# Fitting a minibinder to 2,3-dehydroadipyl-CoA hydratase

How can a small protein grip a surface where oily side chains lie among charged ones? It must shield the former from water without leaving the latter buried and unpaired. An 86-residue minibinder faces this problem on 2,3-dehydroadipyl-CoA hydratase from Actinomycetes. All structures and effects on binding here are computed, not measured.

Target: MSFVEVERAGSVAIVRLNRPERMNALGTEILAELRDAYARIDSDDDIAVGVMTGTGRAFCAGRDMKEANTGEVDLSEQATTKNIDLYMENNRAKPMISAVNGYAGGAGFYLATRAVDLVLAAESASFQIAEVPRGILHGWQTGYWFNLSHAASMELAYGFRISGRRAYECGLANMVTGDGELMDVAMRWAEHVAAMPRTVLQANRQLRSRLENEVPASVDVDGSRMFREILDSGVAAEGDRSFLEKRTAQFAK

Starting binder: MSEERYEKLILEAAKEYLAEKGLTFESMERLKKSKALEGVPAYRVTFKDKDGGELSAIIYAVPNMSEEEARENVRDKLFYRLNKFR

Backbone model:
């Protein structure tokens, strides 16, 4: 059984997350298959660009919380470190477009936006930094990375779930499409990218990524400290516990 | 503190934290000066995860930190790097 399907259409590789019954949540096997897909794309000289999309109602709902509950993955280790670069610092050489067909939350939000170069959203898609309602400090960097307005930045940082159209309006997504048009538009954008000189695109991506990762030093220091302090406060533990117990979280005052 | 002492402190703190987590320290290098660093020295700490994958984190040597604060900053940054997608 394959949870990540890779299909070629000319020089475009379509990477499809295929675990719709779990909203394409990032468990151990799907993460390993996604890493293999990236490696396959990077090593295949006939592939110029990737298009990533989900199967079913979601693009990706984030980390697989049910797998974490079985004791197969230690949540205190934040899953395996081998998967960190898939979200933020992946070293893929080739362009990637996300065709966000539905809900993209948590790690799935970052996979849909931070881990790609271009974001196309269906109108029915939605985006959320779902770590926030679970008591984990996330979101303050997102507006900075994408040069979003203060309003859009704080909307995301405060954990609001925004539609594909709102994502387009605020600059998080490059385009919003009708649901039935998403893949046709994504393939047209991919064909444009595939026709460009690879070395120029690769250089632009590398240089742009460096600009986006260089936050002011004092903010980086404070952000790291606050992240640890908030986790140590127990709000994330309560977020996890309330989810497992199917109740409303009671965060410290 | 001197830049030399600061660098040694960062190295020691990084090695201690990574060993505590069962991870393998690989290297530390001072990053080249750039406008984005605004004159703040920065070091890339490179390490391996349990499966041999390579990871890194950038530690800023922000001025006017005590040795205790600098050590805690290293620990905070590595903790963040490992846990941010919890």

Each design makes substitutions in the incumbent, the best binder so far, and is compared with it.

## 1. G39Q, G53Y

Neither glycine steadily touches the target. What do side chains change?

Result: The design ranks better and becomes the incumbent. Y53 rests against target R35 while Q39 stays free, so the added aromatic surface is the likelier contributor.

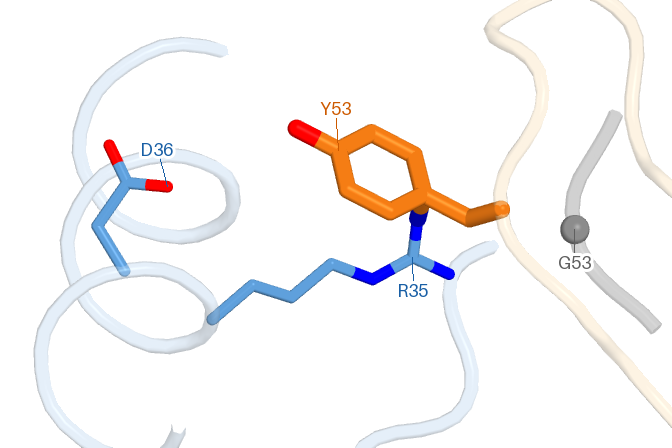
G53Y, old residue gray and new orange, with target R35 and D36 in blue. The close-ups each come from a single predicted structure, whose polar contacts are dashed; the text goes by what most predictions agree on, which may be fewer bonds.

## 2. K33Q, N73D

Binder K33 grazes target E214, and binder N73 lies against target V221. How does a more negative pair fare?

Result: Predicted binding is reduced. D73 still meets V221, but binder Y80 loses its hydrogen bond to target Q141. A carboxylate may be costly beside valine.

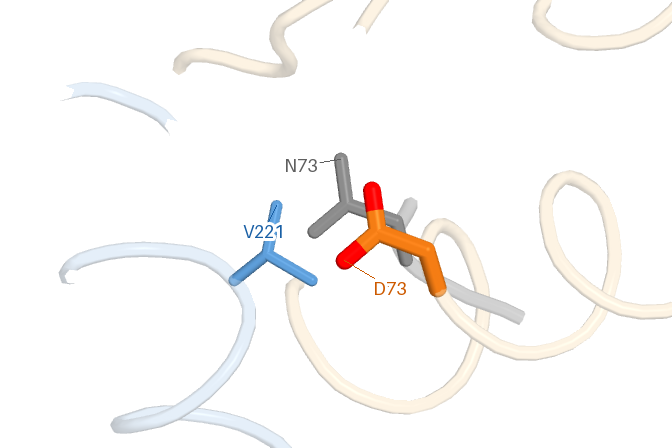
N73D beside target V221.

## 3. K35R, K84Q

Binder K35 touches target E214, while the backbone of binder K84 hydrogen-bonds to target H138. Do these lysines matter?

Result: Predicted binding is essentially unchanged, and the incumbent stays. The new arginine finds no steady partner. Q84 keeps the backbone bond, which presumably needs no positive charge.

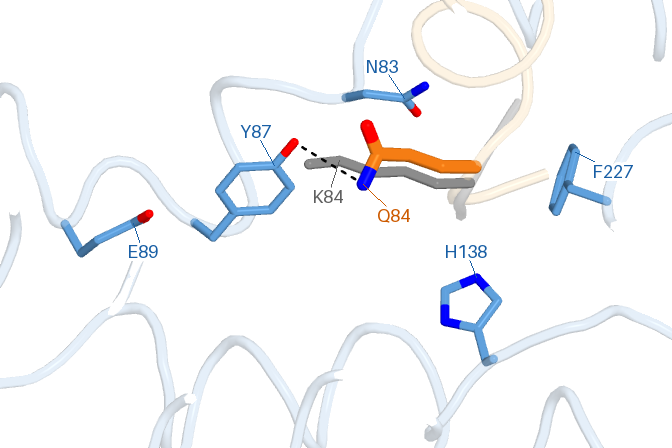
K84Q with target Y87, H138 and F227.

## 4. E72Y, F85L, R86L

Binder E72 pairs with target R228, F85 meets target Y87, A107 and Y110, and R86 contacts target L75, R134 and L231, near positive R63. What do uncharged replacements do?

Result: This is a poorer predicted binder. Y72 has no steady contact, L85 keeps only Y110, and L86 meets target R63 and I136. Lost charge pairing and ring packing may both count.

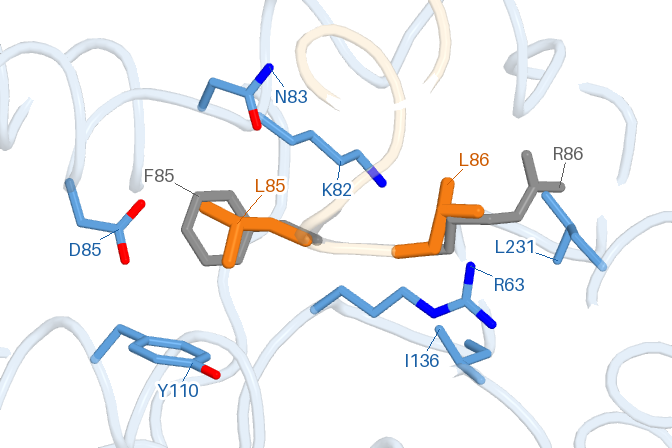
F85L and R86L with target R63, Y110 and I136.

## 5. S66T, K84I

Binder S66 has no steady partner, and K84 holds target H138 through its backbone. What happens with branched side chains?

Result: Predicted binding is improved, and both substitutions carry forward. Binder I84 keeps the hydrogen bond and also presses against H138. That nonpolar contact probably helps, though T66 is not tested separately.

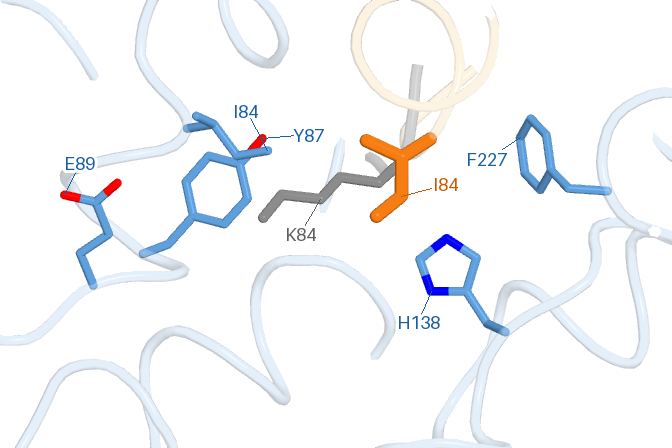
K84I with target I84, H138 and F227.

## 6. F79K, F85E, R86P

Binder F79 covers target F227, R228 and L231; F85 sits among target residues including Y87, M88 and Y110; R86's backbone bonds to target R63 and R134. How do two charges and a proline compare?

Result: The design ranks far worse. It cannot be placed reliably on the target, plausibly because charges replace rings at two hydrophobic patches.

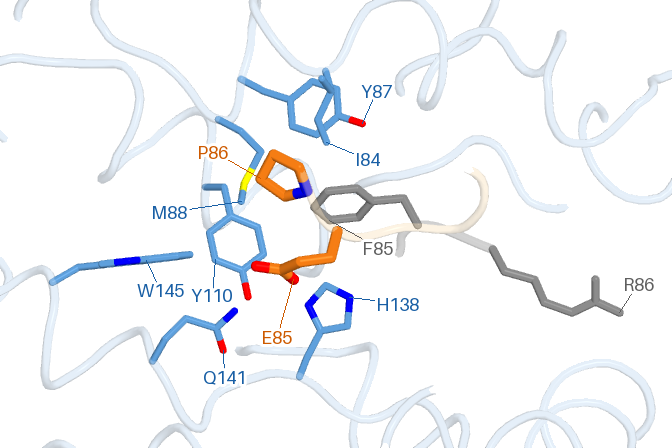
F85E and R86P overlaid on the incumbent's pose, with target Y87, M88 and Y110.

## 7. I84V, F85L

Binder I84 leans on target H138, and F85 fills the pocket around target Y87. What if both shrink but stay hydrophobic?

Result: Predicted binding is reduced. V84 retains only its backbone bond, and L85 meets target T80, T81, I84 and Y87, leaving M88 and Y110. Size and shape seem to matter.

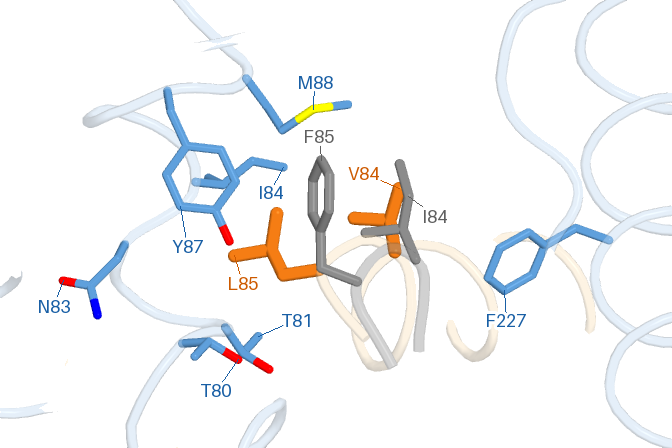
I84V and F85L with target T80, T81, I84 and Y87.

## 8. R81M, R86K

Binder R81 hydrogen-bonds to target T81's backbone and touches target I84; R86 reaches target R63, L75, R134 and L231. Can other long side chains stand in?

Result: The pair ranks worse. M81 only skims its neighbours, and K86 keeps just the backbone bond to R63. Arginine's broad, hydrogen-bonding tip may be missed at either position.

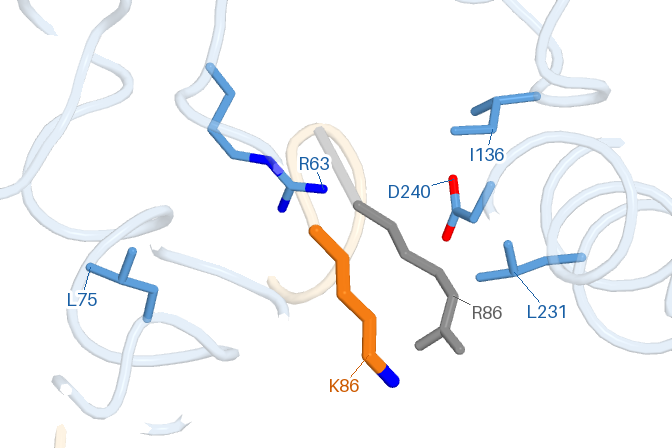
R86K with target R63, L75, L231 and D240.

## 9. I10M, K35P, L37P

Binder I10 and K35 currently lack steady contacts, while L37 brushes target E214 and V215. What do a methionine and two loop prolines bring?

Result: A better predicted binder emerges, and all three substitutions are kept. P37 nestles against target E214, V215 and P216, while P35 grazes target N213 and E214. The prolines may stiffen the loop in a matching shape.

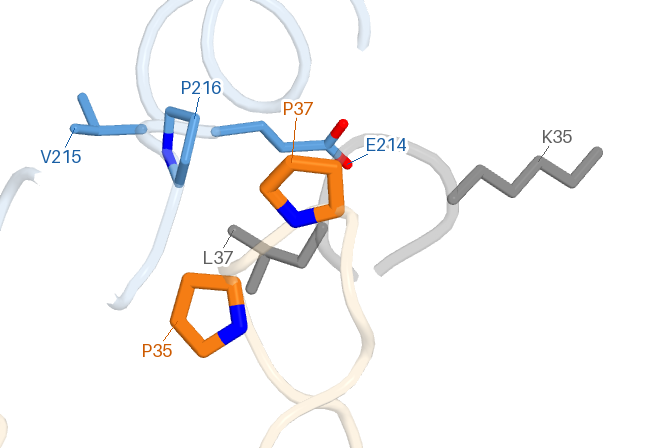
K35P and L37P with target E214, V215 and P216.

## 10. Y53N, I84E

Binder Y53 now rests on target K82, and binder I84 on target H138. Do polar replacements suit them?

Result: Predicted binding is greatly reduced. N53 meets target T80, E84 keeps only its backbone bond, and salt bridges to target K82 and D74 disappear. Losing nonpolar surface may loosen both regions.

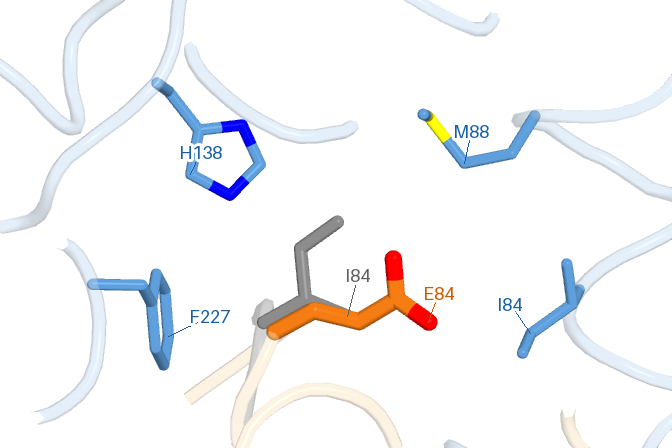
I84E with target M88, H138 and F227.

## 11. P37V, Y60E, R86E

Binder P37 lies along target E214 to P216, Y60 touches target A217 and D220, and R86 now pairs with target D240. What follows from a valine and two glutamates?

Result: This is a far poorer predicted binder, with no dependable placement. Repulsion from D220 and D240 is a plausible cause.

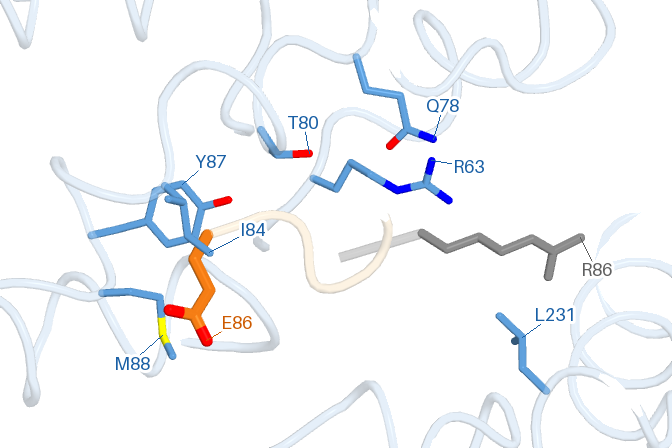
R86E overlaid on the incumbent's pose, with target R63, Y87 and L231.

## 12. P37H, Y60M

Binder P37 follows the target loop ending at P216, and Y60 covers target A217 and D220. How do histidine and methionine perform?

Result: The design ranks far worse. H37 touches P216 and forms a backbone-to-backbone hydrogen bond with target V215, while M60 keeps both neighbours. Binder K50 loses its salt bridge to target D74, but the contacts hardly explain so large a drop.

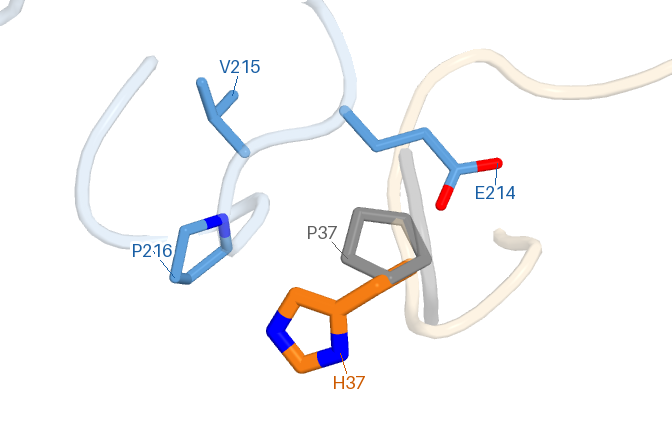
P37H with target E214, V215 and P216.

## 13. Y6Q, P35R, I84P

Binder Y6 has no steady contact, P35 skims target N213 and E214, and binder I84 holds target H138. What does changing all three do?

Result: Predicted binding is reduced. The glutamine and arginine find no steady partners, and P84 only brushes target R63, A79 and I84. Proline lacks a backbone NH, which could explain the lost H138 bond.

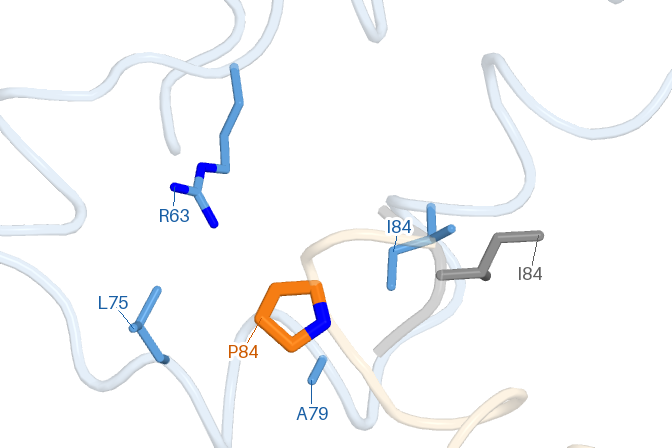
I84P, with the incumbent overlaid on the new pose, near target R63, A79 and I84.

## 14. L23K, D51S, K77S

Binder L23 touches target S76, while D51 and K77 form salt bridges with target K82 and D220 respectively. What if the charges are redistributed?

Result: The design ranks worse. K23 pairs with target D74 and E77, S51 hydrogen-bonds to K82, and S77 grazes target S224. The new salt bridges apparently do not repay the old.

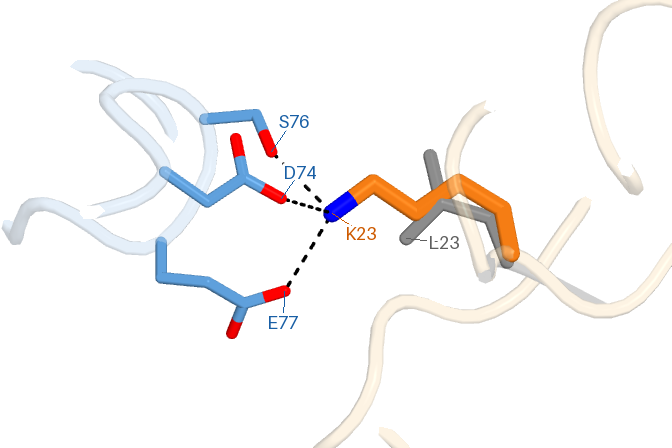
L23K with target D74, S76 and E77.

## 15. E38R, F85Y

Binder E38 touches target P216 and hydrogen-bonds to target A217's backbone; F85 occupies its pocket. What do a reversed charge and an added hydroxyl do?

Result: Predicted binding is sharply reduced. R38 loses steady contact, and Y85 stays in the pocket but loses target A107 and E131. Either the released loop or a poorly accommodated hydroxyl could be responsible.

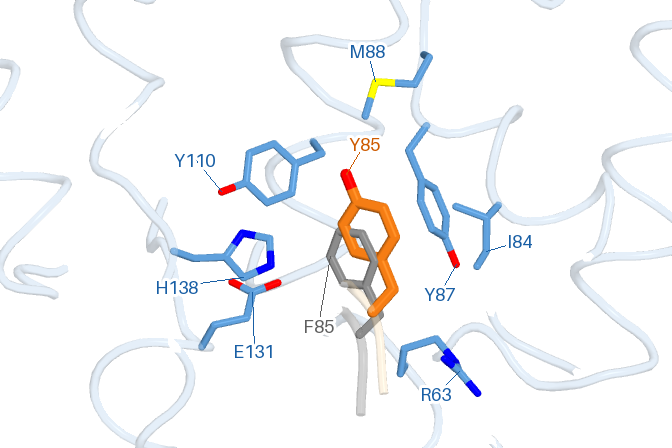
F85Y with target Y87, M88, Y110 and E131.

## 16. P35R, F85S, R86E

Binder P35 lightly meets target N213 and E214, F85 sits by target Y87, and R86 pairs with target D240. How does a more polar set behave?

Result: It ranks far worse. The binder shifts, its R35 pairing with target E214, S85 touching only target I84, and E86 moving to target Y110, H138 and W145. The tail probably loses its anchorage.

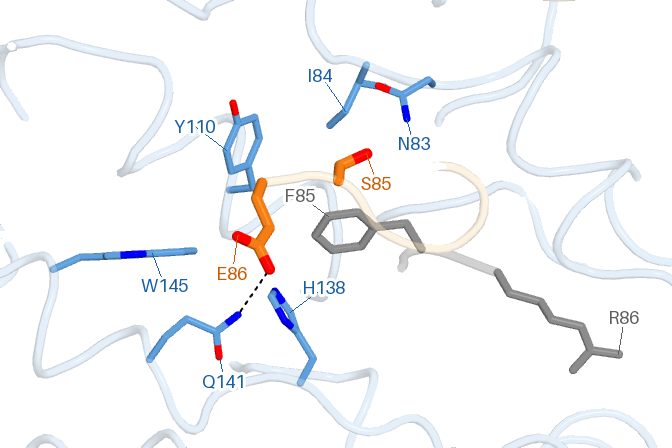
F85S and R86E, with the incumbent overlaid on the new pose, near target I84, Y110 and H138.

## 17. F79G, R81K

Binder F79 lies across target F227, R228 and L231, and R81 bonds to target T81's backbone. What do smaller residues do in this helix?

Result: They give a far poorer predicted binder. G79 makes no steady contact, and K81 trades the T81 bond for a salt bridge with target E89. Glycine likely uncovers the hydrophobic patch and may weaken the helix.

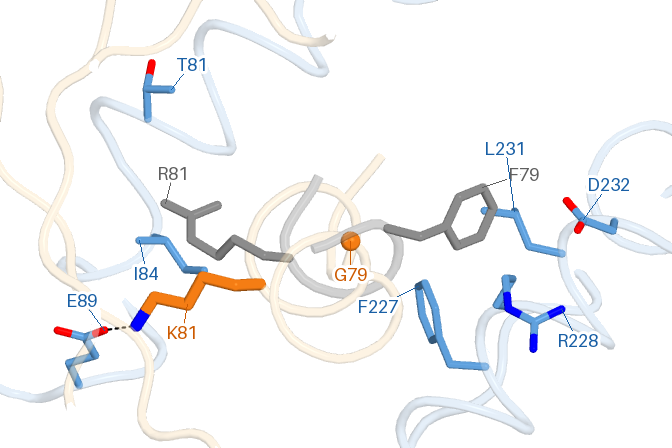
F79G and R81K with target T81, E89, F227 and L231.

## What this target wants

Design 9 is the best overall, carrying I10M, K35P, L37P, G39Q, G53Y, S66T and K84I. It ranks far better than the start, with a confidently predicted interface.

Final binder: MSEERYEKLMLEAAKEYLAEKGLTFESMERLKKSPAPEQVPAYRVTFKDKDGYELSAIIYAVPNMTEEEARENVRDKLFYRLNIFR

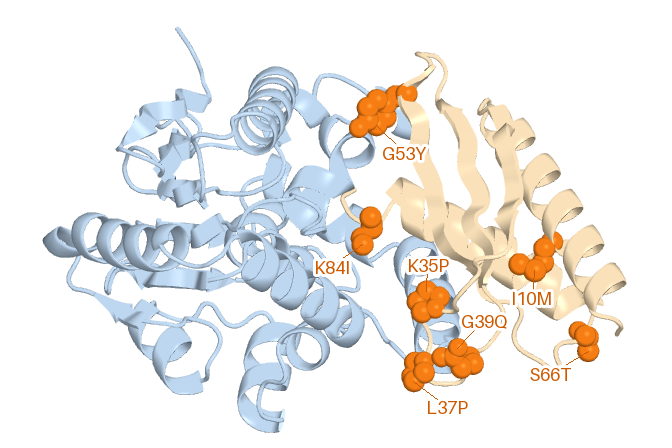
The final complex, target pale blue and binder pale orange, with substituted side chains as orange spheres.

The predictions favor an aromatic core: binder F85 in the pocket of target Y87, M88 and Y110, and binder F79 and Y80 against target F227. Beside these they favor isoleucine at binder 84, bonded through its backbone to target H138, and arginines at binder 81 and 86, reaching target T81 and D240.

Around that core, they favor binder P37 and E38 along target E214 to A217, tyrosines at binder 53 and 60, and complementary charges facing target D74, K82, D220 and R228.

They disfavor replacing binder F79 or F85, putting glutamate at binder 60, 84 or 86, and placing proline in the tail. Because the substitutions come in groups, each single-position preference remains an inference.